# Changes to a nanobody against a thioesterase domain-containing protein

Target, a thioesterase domain-containing protein: MKKDALAGHLGIKLLEVKSGYAKATVKITKQLLNGAGVTHGGTIFSLADVVLAAASNSHGPLALALDVNIHFLKTTKEGAILTATATEDNLTRKTGLYRMEVKDDRDTLIAIAEGLVYRMDN

Starting nanobody, numbered sequentially along the chain: EVQLVESGGGLVQAGGSLRLSCAASGFTVSDYFMGWYRQAPGKQRVVVASITETGSTNYPDSVKGRFTISRDNAKNTVYLQMNSLKPEDTAVYYCAKVEFLGSSANYHWGQGTQVTVSS

Predicted starting complex, target first:
């Protein structure tokens, strides 16, 4: 089976998924850079978005993002290994609130994000 | 075409064991997040075991220590070993391939297999 999703094309790998938590990693290749030669913001957002999806869907009910905000704090370059985590700040029957952090291999904070999801019945 | 076929369900006495199988076709199980879910009558479908493409496993507290997810890549099959079964484990059990598509998830479900635990 070939990978047919954006995360697969980017090389994003899920390292851990548990109740309200997810962790994933990506190695920054040349294809993941912007025109200035630094990691594309879309790559960083995609990594954060994968862990949001995994964490918010870790309970069973389908969860769909209503709002996602991201702050890009530091550039990275080819060869960087980025790791994102999502943690659950609040969970109700209908909503979930998640915090995502993206760090490089020196544990430097690269980006921070917040996601609000709506929880549906299966 | 993606297909998942669960088997191994049935009637078992409390304290017993069952092993569920999920034969997959149309994709490679080790490339994806795979999960076992269950649905009791009148309740939501909930996760009982998961395994990431990197091999990390997770279980809710209600089954931790009793249930084990594994995969056999040569048979393209995912398993759920269920030990020390209780009547509250009675449900239809579903295998799923899960794709996390940014802000959401896409599930491909099997047909399910009934597990009934009698006291």
């Amino acid at each position: 089976m070939k990978k047919d999703a954006l995360a697969g094309h980017l090389g994003i790998k899920l390292l851990e998924v548990k109740s309200g938590y997810a962790k994933a990693t990506v190695k920054i290749t040349k294809q993941l850079l912007n025109g200035a030669g630094v990691t594309h913001g879309g790559t960083i957002f995609s990594l954060a978005d994968v862990v949001l999806a995994a964490a918010s869907n870790s309970h069973g009910p389908l969860a769909l993002a209503l709002d996602v905000n991201i702050h890009f704090l530091k550039t990275t370059k080819e060869g960087a290994i980025l790791t994102a985590t999502a943690t659950e700040d609040n969970l109700t029957r209908k909503t979930g609130l998640y915090r995502m952090e993206v760090k490089d291999d020196r544990d430097t904070l690269i980006a921070i994000a917040e996601g609000l999801v709506y929880r549906m019945d299966n | 075409e993606v297909q998942l076929v669960e088997s191994g369900g049935g009637l078992v006495q409390a304290g017993g064991s069952l092993r569920l199988s999920c034969a997959a076709s149309g994709f490679t199980v080790s490339d994806y997040f795979m999960g076992w879910y269950r649905q009791a009558p009148g309740k939501q479908r909930v996760v009982v075991a998961s395994i990431t493409e990197t091999g990390s496993t997770n279980y809710p507290d209600s089954v931790k220590g009793r249930f084990t997810i594994s995969r056999d890549n040569a048979k393209n099959t995912v398993y759920l070993q269920m030990n020390s079964l209780k009547p509250e484990d009675t449900a239809v059990y579903y295998c799923a391939k899960v794709e996390f598509l940014g802000s959401s998830a896409n599930y491909h479900w099997g047909q399910g297999t009934q597990v009934t635990v009698s006291s």

Every structure and every effect on binding described here was predicted by computer, and none was measured.

Trial 1. On the matter of changing the binder's serine 103 to aspartate, predicted binding was about the same. In CDR3, Ser103 had rested against target Ala65 and made backbone hydrogen bonds to it and to Asp49. Asp103 kept only the bond to Ala65. Elsewhere the binder gained packing against target Leu6 and Gly60 but lost hydrogen bonds to Leu15 and Asn122, so gains and losses may have cancelled. The starting design remained the template, the best design so far.

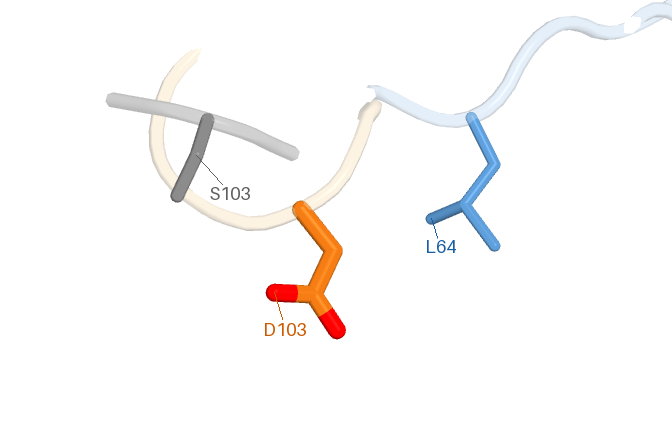
Serine 103 to aspartate near target Leu64, with the old binder laid onto the new pose, the old side chain gray, the new one orange and the target blue. Throughout, dashed lines are the polar contacts of just the one model drawn; only those that persist from model to model count as bonds in the text.

Trial 2. When it came to serine 103 to methionine and serine 104 to glycine, predicted binding got better. Binder Met103 preserved serine's contacts and also reached target Phe45, whose aromatic ring suits a flexible, nonpolar side chain. Position 104 only grazed the target before and after. The added packing is a plausible cause, although glycine may also have eased the shape of CDR3. Both changes entered the template.

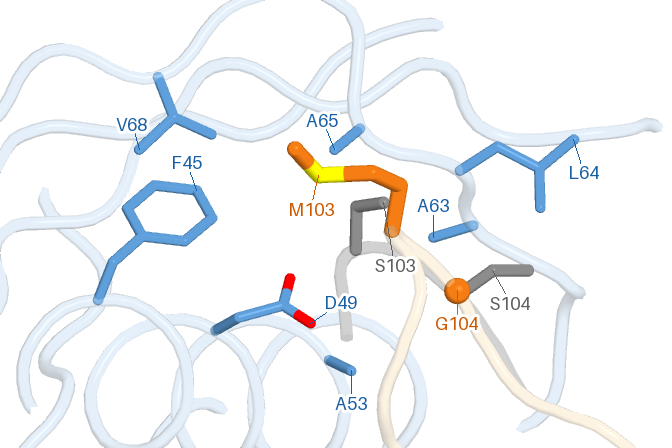
Serine 103 to methionine and serine 104 to glycine, with target Phe45, Asp49, Ala65 and their neighbors.

Trial 3. The bottom line on leucine 101 to proline and methionine 103 to serine was far poorer predicted binding. In CDR3, Leu101 had lain against target Leu6, Ala7, Ser46, Asp49 and Val50, and Met103 against Phe45 and Ala65. The variant could not be placed reliably, leaving its contacts unknown. Serine presumably fell short of Phe45, while proline may have distorted the loop. The template stood.

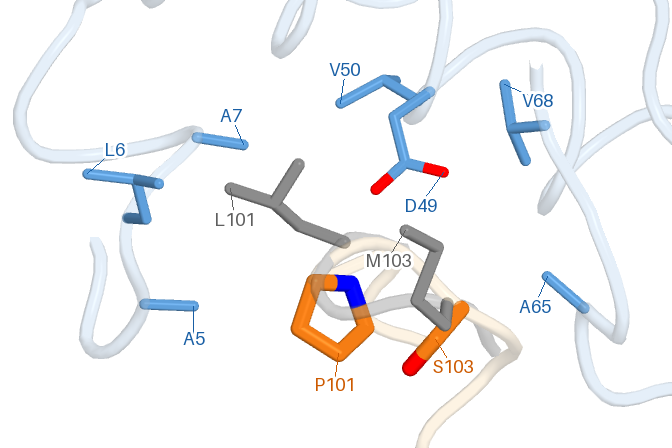
Leucine 101 to proline and methionine 103 to serine, with target Leu6, Ala7, Asp49, Val50 and Ala65.

Trial 4. Carrying glutamate 53 to lysine and glycine 104 to isoleucine, the binder was predicted to attach far less firmly. Glu53 in CDR2 had packed against target Lys13 and Leu14 and hydrogen-bonded to the Leu14 backbone. No dependable pose emerged, but a positive charge beside Lys13 could be repelled, and a branched residue at binder position 104 could crowd target Ala53 and Leu64. Neither change was kept.

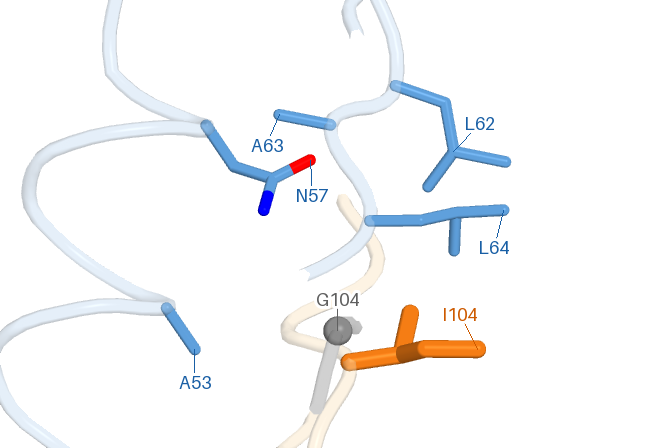
Glycine 104 to isoleucine, with target Ala53, Asn57, Leu62, Ala63 and Leu64.

Trial 5. The binder bearing tyrosine 32 to phenylalanine, glutamate 99 to histidine and phenylalanine 100 to leucine was predicted to engage far less tightly than the template. Its Tyr32 had hydrogen-bonded to target Asp4, Glu99 had sat close to that same negative charge, and Phe100 had covered target Leu14, Ala53 and Ala54. The new arrangement was uncertain. Losing a hydroxyl and a ring may have outweighed any relief of repulsion, and the changes were dropped.

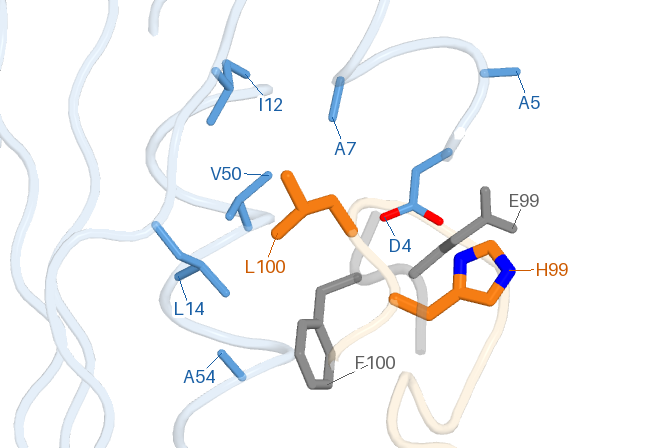
Glutamate 99 to histidine and phenylalanine 100 to leucine, with target Asp4, Leu14, Val50 and Ala54.

Trial 6. On the matter of aspartate 31 to proline, tyrosine 32 to proline and serine 56 to asparagine, predicted binding suffered greatly. In CDR1, Asp31 had lacked a steady contact, while Tyr32 had bonded to target Asp4. Ser56 in CDR2 had only brushed target Leu15 and Glu16. The variant found no convincing fit, perhaps because consecutive prolines reshaped CDR1 and removed the tyrosine's bond. The template was retained.

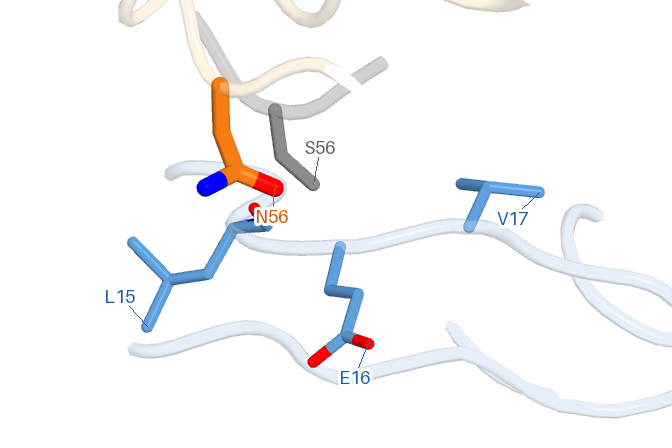
Serine 56 to asparagine, with target Leu15, Glu16 and Val17.

Trial 7. When it came to leucine 101 to glycine, predicted binding got better. The leucine had pressed against target Leu6, Ala7, Ser46, Asp49 and Val50, whereas glycine merely skimmed Asp49, Val50 and Ala53. Meanwhile, binder Asp31 gained packing and a backbone hydrogen bond with target Lys3. Removing bulk may have let the loops settle more comfortably, a reminder that a well-packed side chain is not necessarily helping. Gly101 joined the template.

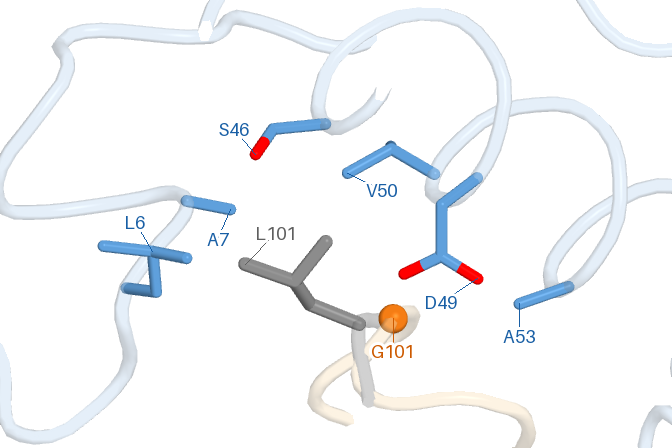
Leucine 101 to glycine, with target Leu6, Ala7, Ser46, Asp49, Val50 and Ala53.

Trial 8. The bottom line on threonine 52 to tryptophan and glycine 104 to isoleucine was much poorer predicted binding. Thr52 in CDR2 had hydrogen-bonded to the backbone of target Leu14 and nestled against Leu14 and Glu16. Binder Gly104 had lightly touched target Ala53, Asn57, Ala63 and Leu64. Both replacements may have been too large, though no trustworthy pose was available to confirm it. Both were discarded.

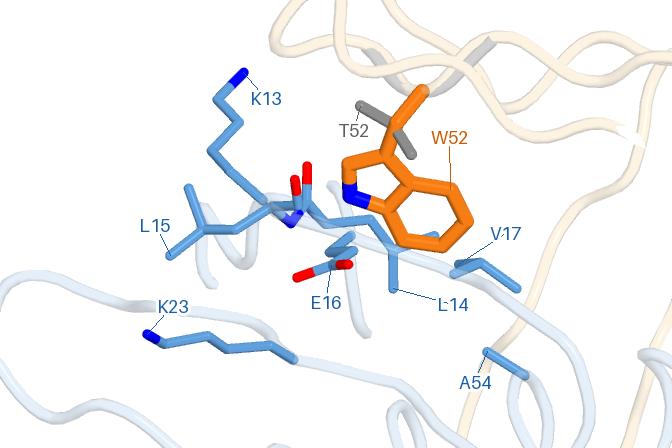
Threonine 52 to tryptophan near target Leu14, Leu15, Glu16 and Val17, with the variant laid onto the earlier design's pose.

Trial 9. Carrying tyrosine 32 to leucine and serine 50 to threonine, the binder was expected to attach much less firmly. Its Tyr32 had leaned on target Lys3, but Leu32 made no lasting contact, and binder Asp31 also lost its packing there. Position 50 in CDR2 grazed target Val17 either way. This suggests a weakened CDR1 contact, without excluding an effect of the threonine. The template did not change.

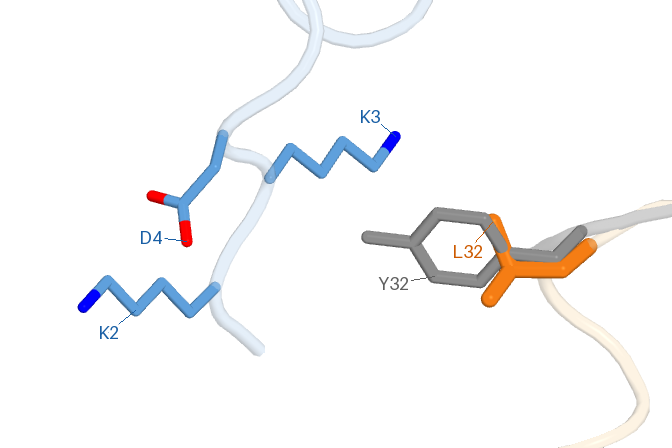
Tyrosine 32 to leucine, with target Lys2, Lys3 and Asp4.

Trial 10. The binder bearing glycine 26 to leucine and phenylalanine 33 to tryptophan was modelled as engaging far less tightly than the template. In CDR1, Gly26 had made no steady contact, while Phe33 had covered target Leu14 and Val17. The variant's placement was unresolved. Tryptophan may have been too broad for that nonpolar patch, or the loop may have needed glycine's backbone freedom. Neither change went forward.

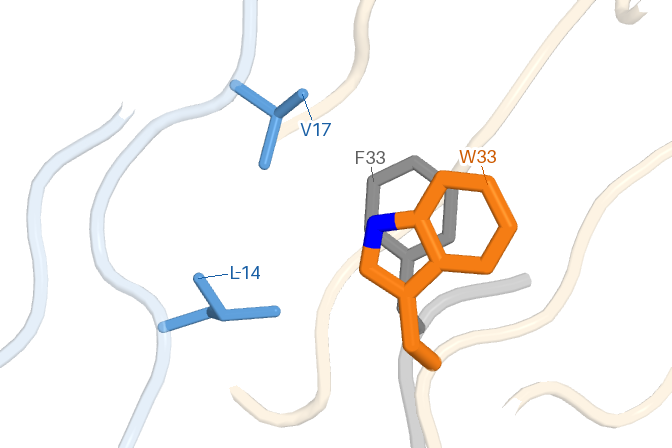
Phenylalanine 33 to tryptophan, with target Leu14 and Val17.

Trial 11. On the matter of glycine 26 to valine, threonine 28 to phenylalanine and asparagine 58 to proline, predicted binding suffered badly. The two CDR1 residues had made little or no contact, whereas Asn58 in CDR2 had rested on target Val17 and Lys18. No reliable complex emerged. Proline may have disturbed the backbone there, and replacing Gly26 may again have strained CDR1. The template stayed.

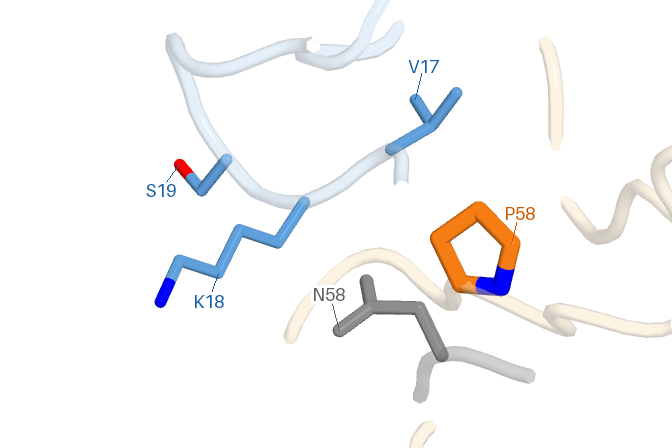
Asparagine 58 to proline, with target Val17, Lys18 and Ser19.

Trial 12. When it came to phenylalanine 33 to tyrosine, threonine 57 to isoleucine and asparagine 58 to aspartate, predicted binding improved. Binder Tyr33 kept a ring on target Leu14 and Val17, and position 57 still made no steady contact. Asp58 gave up target Val17 but stayed against Lys18, where opposite charges may have helped. Elsewhere, framework Val47 met target His59, and binder Asp31 lost its packing on Lys3. No change could be credited alone, and all three entered the template.

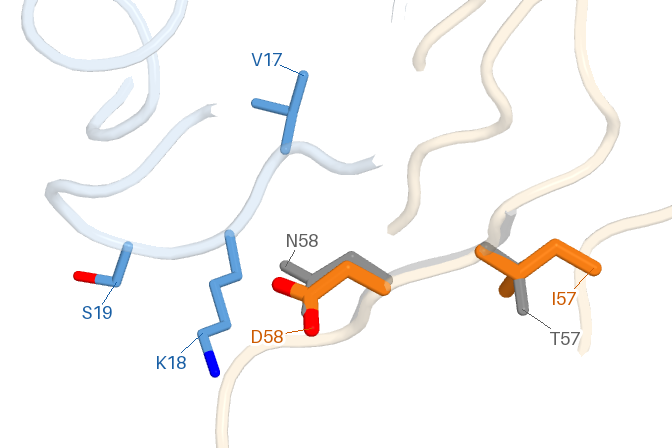
Threonine 57 to isoleucine and asparagine 58 to aspartate, with target Val17, Lys18 and Ser19.

Trial 13. The bottom line on glutamate 53 to tyrosine, threonine 54 to leucine and aspartate 58 to tryptophan was far weaker predicted binding. Binder Glu53 and Thr54 had both hydrogen-bonded to the target's Leu14 backbone, and the two acidic residues had lain against target Lys13 and Lys18. The new contacts could not be established, but bulky, uncharged side chains probably matched this polar strand edge poorly. The changes were set aside.

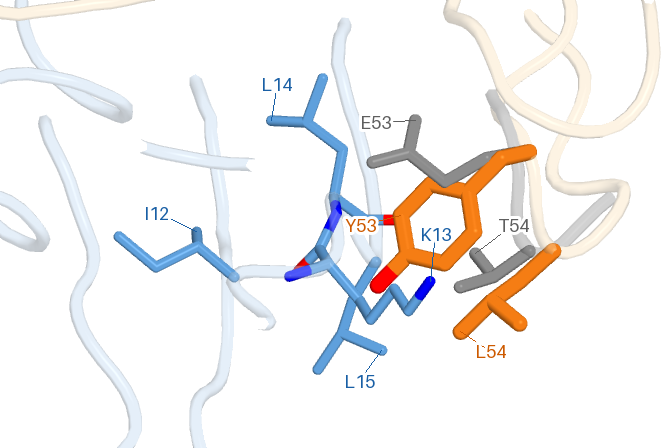
Glutamate 53 to tyrosine and threonine 54 to leucine near target Ile12, Lys13, Leu14 and Leu15, with the variant laid onto the earlier design's pose.

Trial 14. Carrying aspartate 58 to serine, glycine 101 to isoleucine and methionine 103 to serine, the binder was predicted to hold on far less firmly. Ser58 still touched target Lys18, without a complementary charge. Ile101 only brushed target Ala5, and Ser103 kept Ala65 but lost methionine's packing on Phe45 and Val68. Binder positions 102 and 103 both lost backbone hydrogen bonds to target Asp49, suggesting that CDR3 had shifted. A new bond from binder Tyr107 to the target's Asn57 backbone apparently could not compensate, and the template stood.

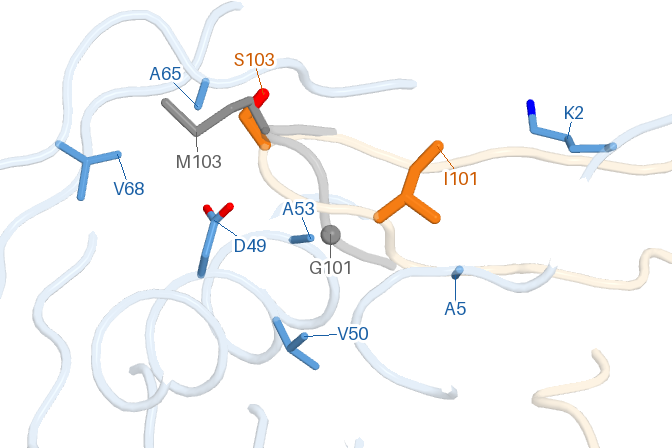
Glycine 101 to isoleucine and methionine 103 to serine, with target Ala5, Asp49, Ala65 and Val68.

Trial 15. The binder bearing threonine 54 to isoleucine, aspartate 58 to isoleucine and methionine 103 to glutamine was computed to engage much less tightly than the template. Its pose was uncertain, but each change plausibly cost something. Isoleucine offered neither threonine's hydroxyl for the target's Leu14 backbone nor aspartate's charge for Lys18. Glutamine, though similar to methionine in length, is a polar partner for target Phe45 and Val68. None was kept.

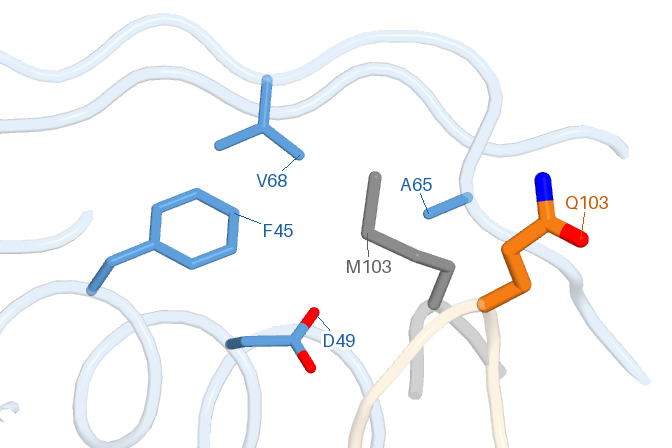
Methionine 103 to glutamine, with target Phe45, Asp49, Ala65 and Val68.

Trial 16. On the matter of glycine 26 to aspartate, phenylalanine 100 to valine and tyrosine 107 to threonine, predicted binding fell sharply. Binder Gly26 had only grazed target Met1. In CDR3, Phe100 had spanned target Leu14, Ala53, Ala54 and Asn57, while Tyr107 had hydrogen-bonded to Asn57 and rested on Leu62. The variant had no clear placement, and its shorter side chains probably could not fill either site. The template was kept.

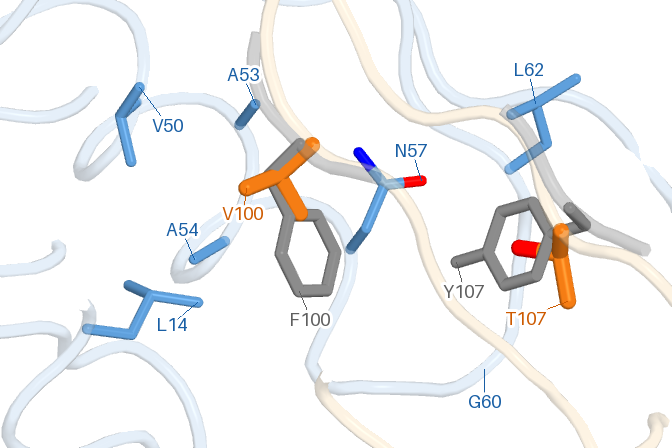
Phenylalanine 100 to valine and tyrosine 107 to threonine, with target Leu14, Ala53, Ala54, Asn57 and Leu62.

The best design overall came from trial 12 and was predicted to bind far better than the start, with a confidently modelled interface. It carried Tyr33, Ile57, Asp58, Gly101, Met103 and Gly104.

Final sequence: EVQLVESGGGLVQAGGSLRLSCAASGFTVSDYYMGWYRQAPGKQRVVVASITETGSIDYPDSVKGRFTISRDNAKNTVYLQMNSLKPEDTAVYYCAKVEFGGMGANYHWGQGTQVTVSS

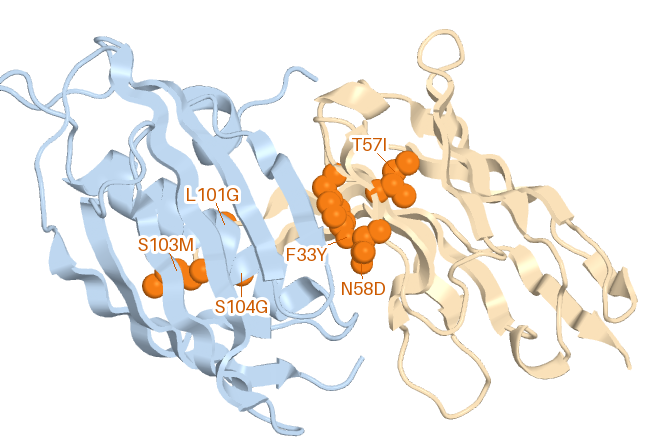
The whole final complex, with the target pale blue, the binder pale orange and side chains that differ from the start as orange spheres.

The predictions favored a binder that gripped two neighboring surfaces. Along the target strand from Lys13 to Lys18, they favored phenylalanine or tyrosine at binder position 33 over Leu14 and Val17, small hydroxyl side chains at 52, 54 and 56 for the exposed backbone, and acidic residues at 53 and 58 beside the lysines. Across the target's helical surface and the strand around Ala65, they favored aromatic residues at binder positions 100 and 107, a long nonpolar methionine at 103, and glycines at 101 and 104, with the loop's backbone bonded to target Asp49 and Ala65. Binder Tyr32 added a contact with target Lys3.

The predictions disfavored designs that put prolines into the loops, added bulk at binder positions 52 to 54 or 104, replaced Gly26, or removed the contacting aromatic rings. Those changes always came in combination with others, so each is a caution whose individual cost remains unknown.